# Mutating a nanobody against a phage DUF5678 protein

A surface that mixes grease with charge is awkward to bind. Nonpolar side chains favor being covered, while the carboxylates between them are costly to take out of water unless they find a partner. The site here, on a DUF5678 domain-containing protein from an unclassified Caudoviricetes phage, posed that problem, with a partly acidic helical face beside a loop and a largely hydrophobic strand.

Target sequence: METIFKKERAYFEKKLPEFLKDHRNQIVAIEDEHVIGFFQSMDEALENLIYEMHKKPGTFIVQKVIPLEEELAVVTRVHF

Starting nanobody (VHH, 120 residues): QVQLQESGGGLVQAGGSLRLSCAASGSTSSIRIMGWYRQAPGKQRELLASISSSGRTIYADSVKDRFTISRDNAKNTVYLQINSLKPEDTAVYYCNSLSFGPGGRLEEYWGQGTQVTVSS

The predicted pose of the binder on its target:
């Protein structure tokens, strides 16, 4: 189901310039087309989403708030 | 980046028990949550249990008094002890991981599944 989060990913990309103003390097959680919250780490995000808020895996995305060019540099550099 | 392999399934009499194992390999340091699901023929896949890196657990109400999830961090392996088995528990059991991927994304990985068949 590689496309089940297509709209959530698009929403993230659309809002990324806004998120970078106050939430750089934080973790954003998105369900449908709205922000559930911002968190200081992936572990904090998942503990809150799954165990406190009882969100089901597969209904939300979580992603680090970093510029797209920084994300691409990390992915492409690893192979050398 | 993460490969999951289930084992421990098989044919068992009603009332019996099995211990399922899920061994993780690859980028195992990226794993944040591991869980067990099952899918019976003609049914949707359902979450049974999950365990976080800190050891917190959640169970589906239908199994919470019969199933126990546990984790051996040194072996990158998660277990599901399934007791008091009923014919209704017959399904393919899948291991799942939520892992922190490159670029700061949460990635989901699945094993191939292990069959559990409960005879009356």
């Amino acid at each position: 189901m590689e496309t089940i989060f297509k709209k959530e990913r698009a929403y993230f990309e659309k809002k990324l310039p806004e998120f970078l103003k106050d939430h750089r390097n934080q973790i954003v959680a998105i369900e449908d087309e709205h922000v559930i919250g911002f968190f200081q780490s992936m572990d904090e995000a998942l503990e809150n989403l799954i165990y406190e808020m009882h969100k089901k895996p597969g209904t939300f995305i979580v992603q680090k708030v970093i510029p797209l060019e920084e994300e691409l540099a990390v992915v492409t550099r690893v192979h050398f | 980046q993460v490969q999951l392999q289930e084992s421990g399934g098989g044919l068992v009499q009603a009332g019996g028990s099995l211990r399922l194992s899920c061994a993780a390999s690859g980028s195992t340091s990226s794993i944040r949550i591991m869980g067990w699901y099952r899918q019976a023929p003609g049914k949707q896949r359902e979450l049974l249990a999950s365990i976080s890196s800190s050891g917190r657990t959640i169970y589906a109400d239908s199994v919470k008094d019969r199933f126990t999830i546990s984790r051996d961090n040194a072996k990158n392996t998660v277990y599901l002890q399934i007791n008091s088995l009923k014919p209704e528990d017959t399904a393919v059991y899948y291991c799942n991981s939520l892992s922190f991927g490159p670029g700061g994304r949460l990635e989901e990985y699945w094993g191939q599944g292990t069959q559990v068949t409960v005879s009356s």

Nothing was measured at the bench: every structure and outcome below came from a computational model. Residues are numbered sequentially along each chain, without an antibody numbering scheme.

In the starting model, the binder's CDR1 lay against the target's D43, L46 and I50. CDR2 met the target's E47, Y51 and E52, and CDR3 reached across to its M42, P57 and V62. Each variant was made from the best design so far and compared with it.

1. S50G, in CDR2, was predicted to be tolerated. The serine had hydrogen-bonded to the target's Y51, which glycine hardly reached. Other contacts came and went with no net effect, suggesting that this hydrogen bond was dispensable. The starting design stayed in place.

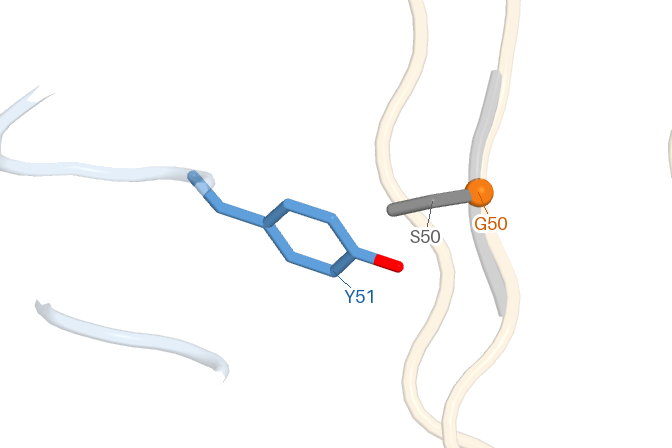
S50G beside the target's Y51, with the old binder laid onto the new pose, the old side chain in gray, the new residue in orange and the target in blue. Here and below, any dashes link polar atoms that lie close in one sampled model; the text goes by what most predictions agree on, which may be fewer bonds.

2. R32I made neither a better nor a poorer predicted binder. This CDR1 arginine had formed a salt bridge with the target's D43 and rested on L46. Isoleucine gave up the charge pair but lay against M42, D43 and L46, so nonpolar contact may have made up the difference. R32 was kept.

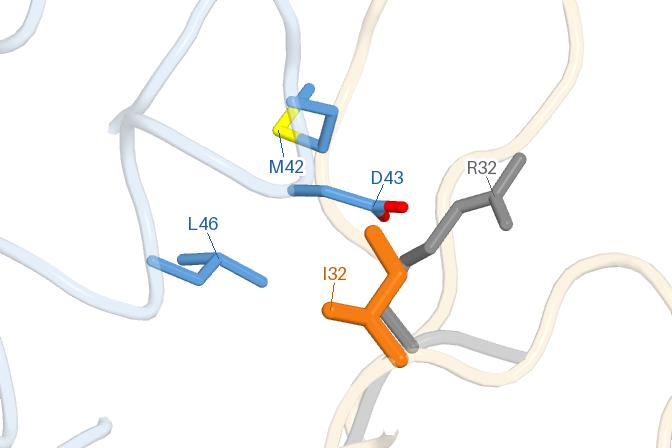
R32I with the target's M42, D43 and L46.

3. Next door, I33M was predicted to be neutral. Isoleucine had covered the target's L46 and I50, whereas the longer methionine met Y51. The binder shifted, and its S52 lost hydrogen bonds to the target's E47 and Y51 while other packing formed. The mutation was not carried forward.

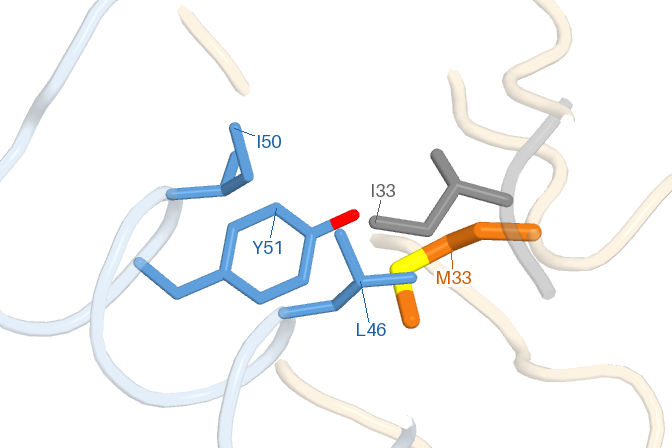
I33M with the target's L46, I50 and Y51.

4. I58R, in CDR2, was predicted to be advantageous. Isoleucine had sat against the target's I50 and Y51. Arginine kept the Y51 contact and added a salt bridge to E52, plausibly because its long stem can lie along a ring while its charged tip reaches an acid. The pose also moved, bringing the binder's framework residue L47 and its S50 against Y51. This became the best design so far.

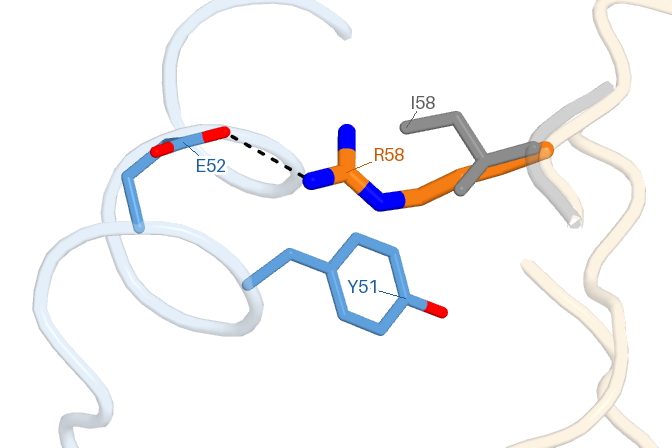
I58R with the target's Y51 and E52, the old binder laid onto the new pose.

5. With R58Y at the same position, the prediction was severely damaging. Tyrosine could not supply the positive charge that had paired with the target's E52. The model found no reliable way to place this binder, so there were no new contacts to interpret. R58 stayed.

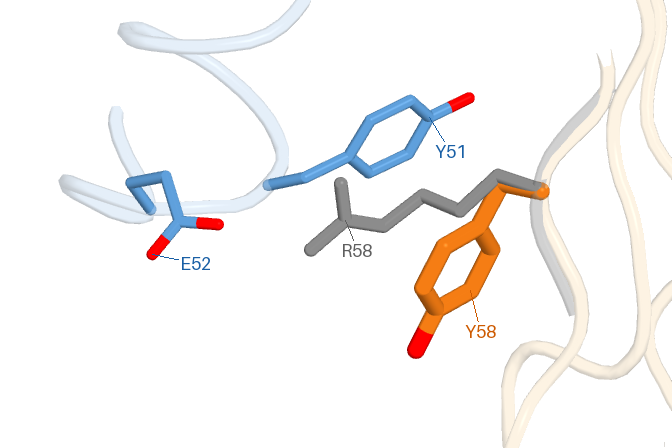
R58Y with the target's Y51 and E52, the variant laid onto the earlier design's pose.

6. In CDR3, G103A was predicted to be tolerated. Glycine had only grazed the target's I61 and Q63, and alanine made no lasting contact. The pose shifted, but the loop apparently had room for a methyl group without any use for it. Glycine was retained.

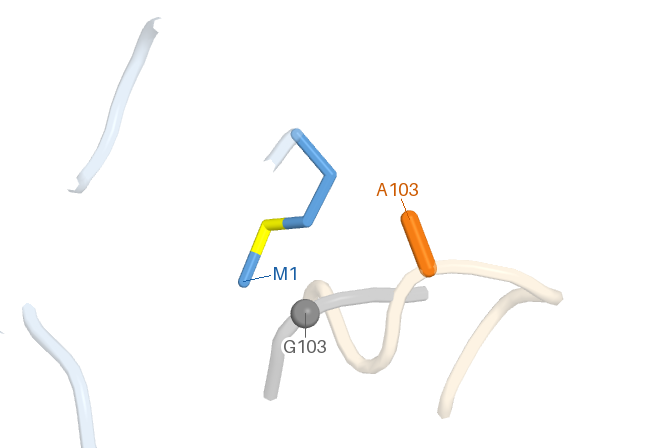
G103A with the target's M1, the old binder laid onto the new pose.

7. M34I left predicted binding about the same. Neither side chain at this CDR1 position touched the target consistently, which may be why the swap mattered so little. The binder's L106 traded the target's F60 for P57, and the mutation was set aside.

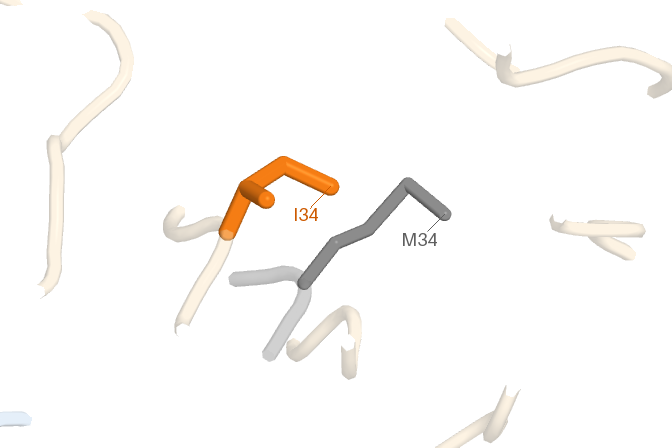
M34I, with no target residue close enough to be drawn.

8. The CDR3 mutation R105F was also predicted to be tolerated. Arginine had leaned on the target's F5, while phenylalanine settled against G58, F60 and I61. An aromatic ring suits such nonpolar neighbors, yet the new contacts brought no evident gain, and R105 remained.

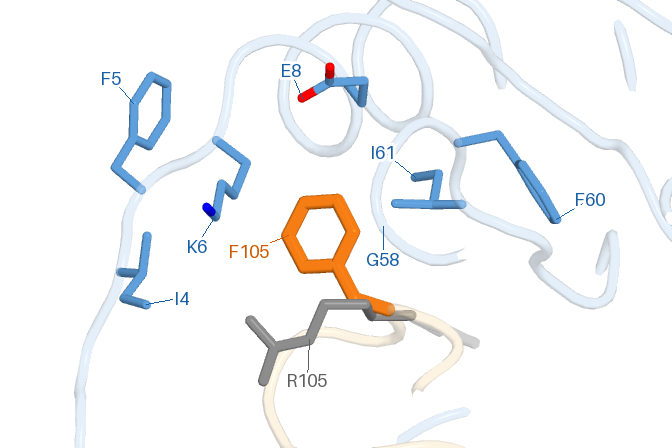
R105F among target residues including F5, G58, F60 and I61.

9. I33M, now on the R58 background, had little predicted effect. In this pose isoleucine touched the target's Y51, and methionine reached both Y51 and L46. The binder's L106 gained contact with the target's P57 but lost a backbone hydrogen bond to G58. Either hydrophobic residue seemed adequate, and I33 was kept.

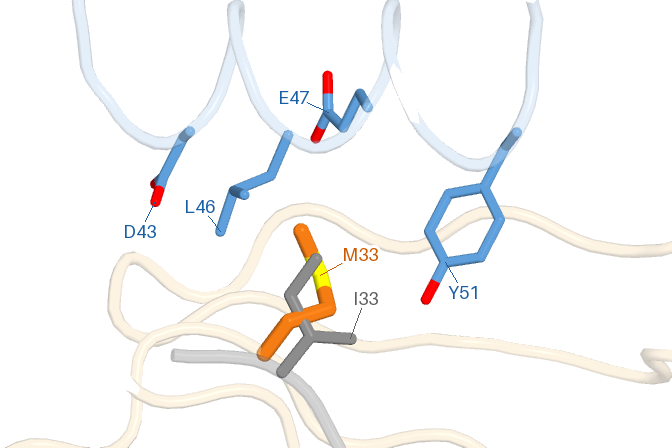
I33M with the target's D43, L46, E47 and Y51.

10. L98Y, in CDR3, gave a better predicted binder. Leucine had contacted the target's I50, and tyrosine spanned both I50 and P57. Aromatic rings often pack well against proline, so joining helix and loop with one side chain is a likely explanation. The binder's L106 made the same exchange as in the previous variant, where it had brought no benefit. The best design so far now carried I58R/L98Y.

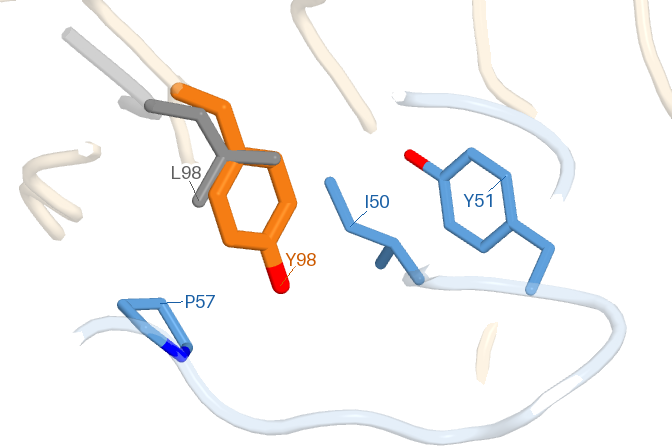
L98Y with the target's I50, Y51 and P57.

11. R105G was predicted to be neutral. In this design the arginine had paired with the target's E2 and packed against I4 and F5, while glycine merely brushed F5, F60 and I61. The binder's G103 and G104 gained backbone hydrogen bonds to the target's Q63 and V62, and its Y98 lost P57. With both phenylalanine and glycine accepted, the side chain at 105 looked nonessential, though arginine stayed.

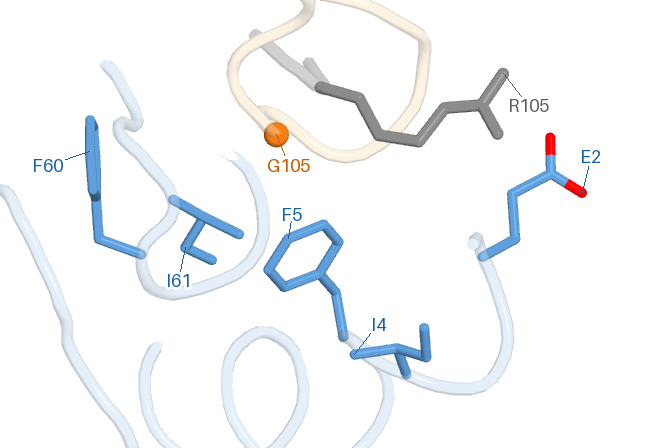
R105G with the target's E2, I4, F5, F60 and I61.

12. For S53N, in CDR2, the prediction was essentially unchanged. Serine and asparagine each made only glancing contact with the target's D43, as might be expected of small polar residues at the rim of an interface. The mutation was not adopted.

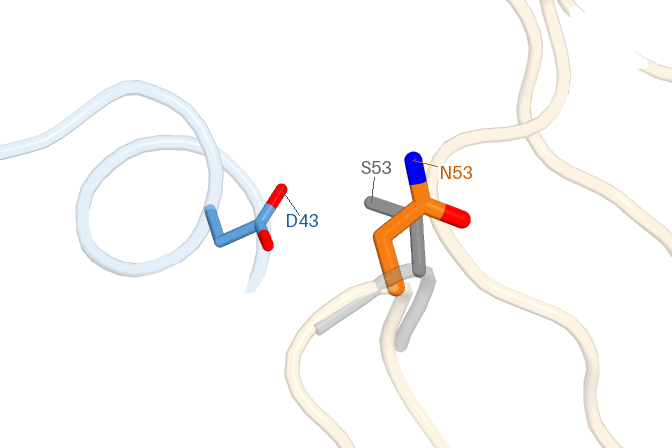
S53N near the target's D43.

13. R58L yielded a poorer predicted binder. Leucine still rested on the target's Y51 but could not form the salt bridge with E52. The pose shifted, and new hydrogen bonds from the binder's S50 and S52 to Y51 evidently did not compensate. Arginine was retained.

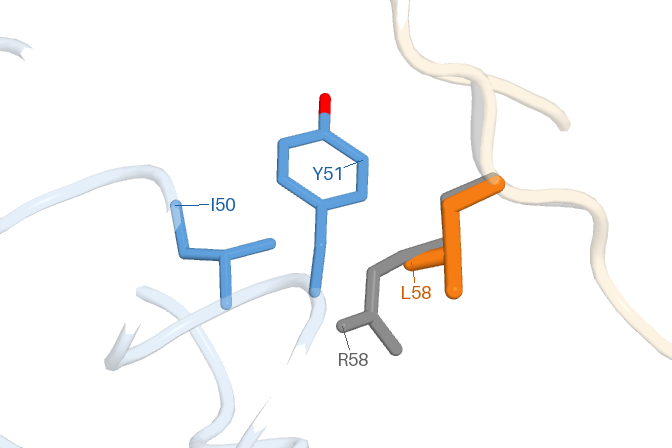
R58L with the target's I50 and Y51, the old binder laid onto the new pose.

14. R58Y, this time with Y98 present, was predicted to be damaging. Tyrosine scarcely touched the target's E52 and did not reproduce arginine's packing on Y51. Bulk and a hydroxyl appeared to be no substitute for a flexible, positively charged side chain, so R58 remained.

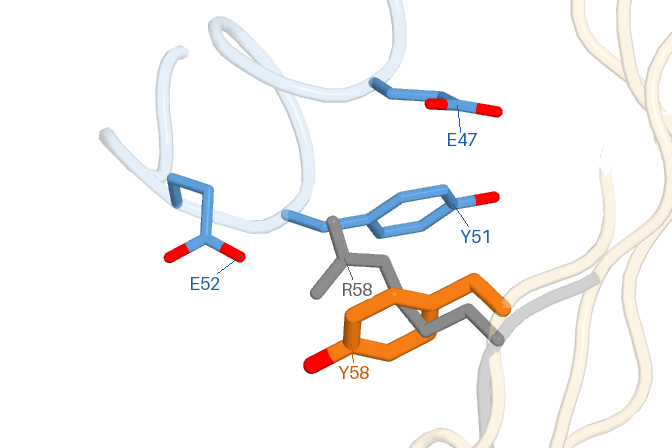
R58Y with the target's E47, Y51 and E52.

15. L106Q, in CDR3, made a far poorer predicted binder. Leucine had nestled among the target's L46, I50, P57 and F60, and with glutamine no dependable pose emerged. A polar amide would probably pay to shed its water in that hydrophobic patch and find few partners there. L106 was kept.

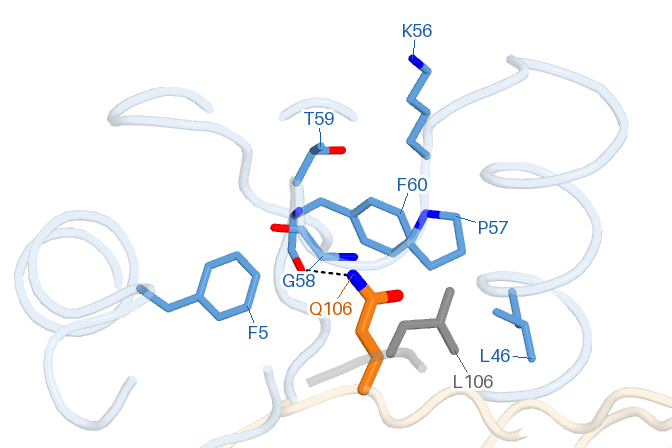
L106Q among target residues including L46, P57 and F60.

16. Back in CDR2, S50Y was predicted to be tolerated. Serine had been lying against the target's Y51, and tyrosine contacted both Y51 and E47. The binder's R58 lost its own packing on Y51, so the ring may simply have replaced one contact with another. Serine stayed.

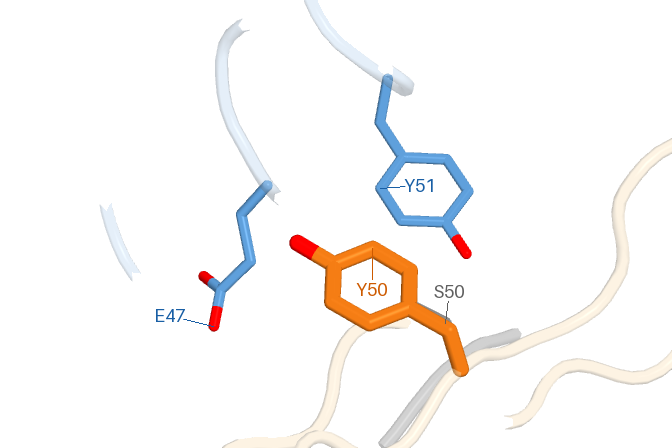
S50Y with the target's E47 and Y51.

17. The CDR3 mutation F100L was predicted to be advantageous. Phenylalanine had touched the target's M42, L46 and V62, and the smaller leucine kept M42 and V62. The binder's G103 and G104 formed backbone hydrogen bonds to the target's Q63 and V62, perhaps because less bulk let the loop settle against the strand. Those bonds had also appeared with R105G without a gain, so the contacts did not fully explain the result. I58R/L98Y/F100L became the best design so far.

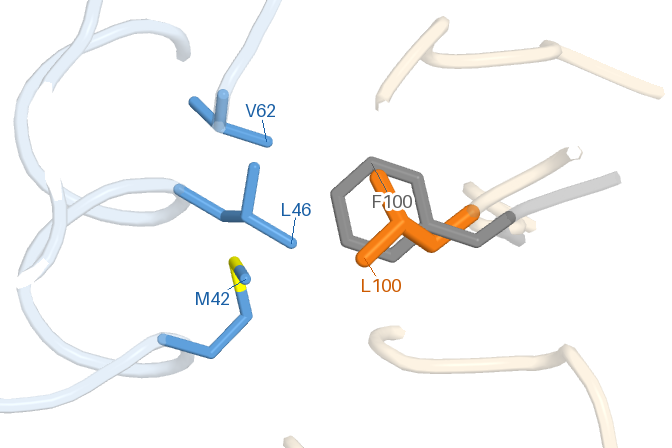
F100L with the target's M42, L46 and V62.

18. R58I, restoring the starting residue, was predicted to be damaging. Isoleucine packed against the target's E47 and Y51 but left E52 without this salt bridge. As with leucine and tyrosine, the missing positive charge was the likeliest cause, and R58 was kept.

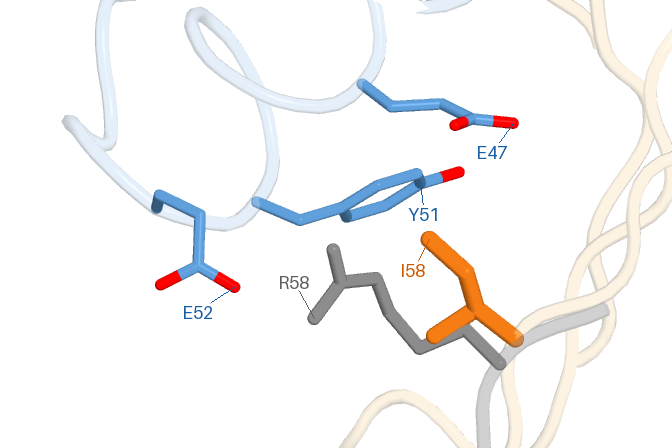
R58I with the target's E47, Y51 and E52.

19. S50E gave a poorer predicted binder. Glutamate lay against the target's Y51 just as serine had. Elsewhere, the binder's S53 gained a hydrogen bond to the target's D43, and its E108 lost contact with P57. Since glycine and tyrosine had both been accepted here, the likely problem was a negative charge close to the target's E47 and E52. The mutation was dropped.

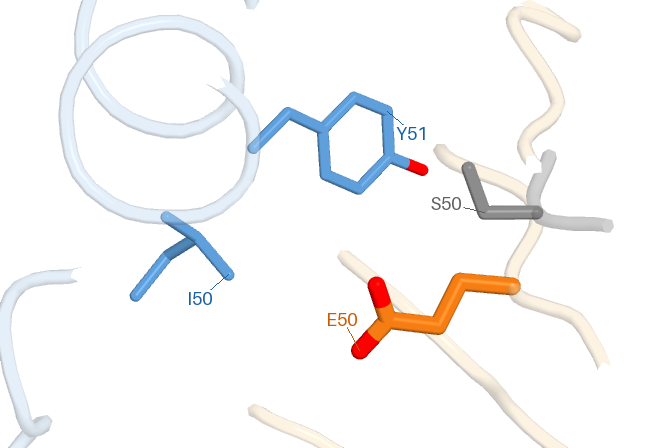
S50E with the target's I50 and Y51.

The best design overall carried I58R/L98Y/F100L. It was a far better predicted binder than the starting nanobody, although its modelled interface was only moderately confident.

Final sequence: QVQLQESGGGLVQAGGSLRLSCAASGSTSSIRIMGWYRQAPGKQRELLASISSSGRTRYADSVKDRFTISRDNAKNTVYLQINSLKPEDTAVYYCNSYSLGPGGRLEEYWGQGTQVTVSS

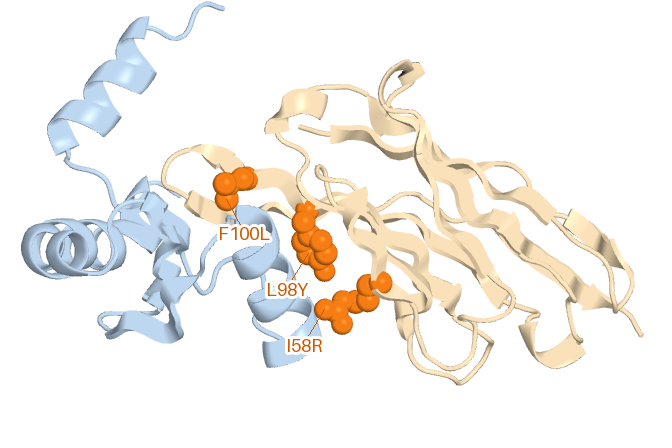
The whole final complex, with the target in pale blue, the binder in pale orange and the side chains that differ from the start as orange spheres.

For this target, the predictions favored an arginine at binder position 58, lying along the target's Y51 and pairing with E52. In CDR3 they favored hydrophobic side chains of the right size: leucine at 106 in the patch formed by the target's L46, I50, P57 and F60, tyrosine at 98 across I50 and P57, and leucine over phenylalanine at 100, against M42 and V62. Binder positions 32, 33, 34, 53, 103 and 105 accepted the substitutions tried without gaining from them. The changes to avoid, by these predictions, were an uncharged residue at 58, a polar one such as glutamine at 106, and an acid at 50 facing the already acidic helix.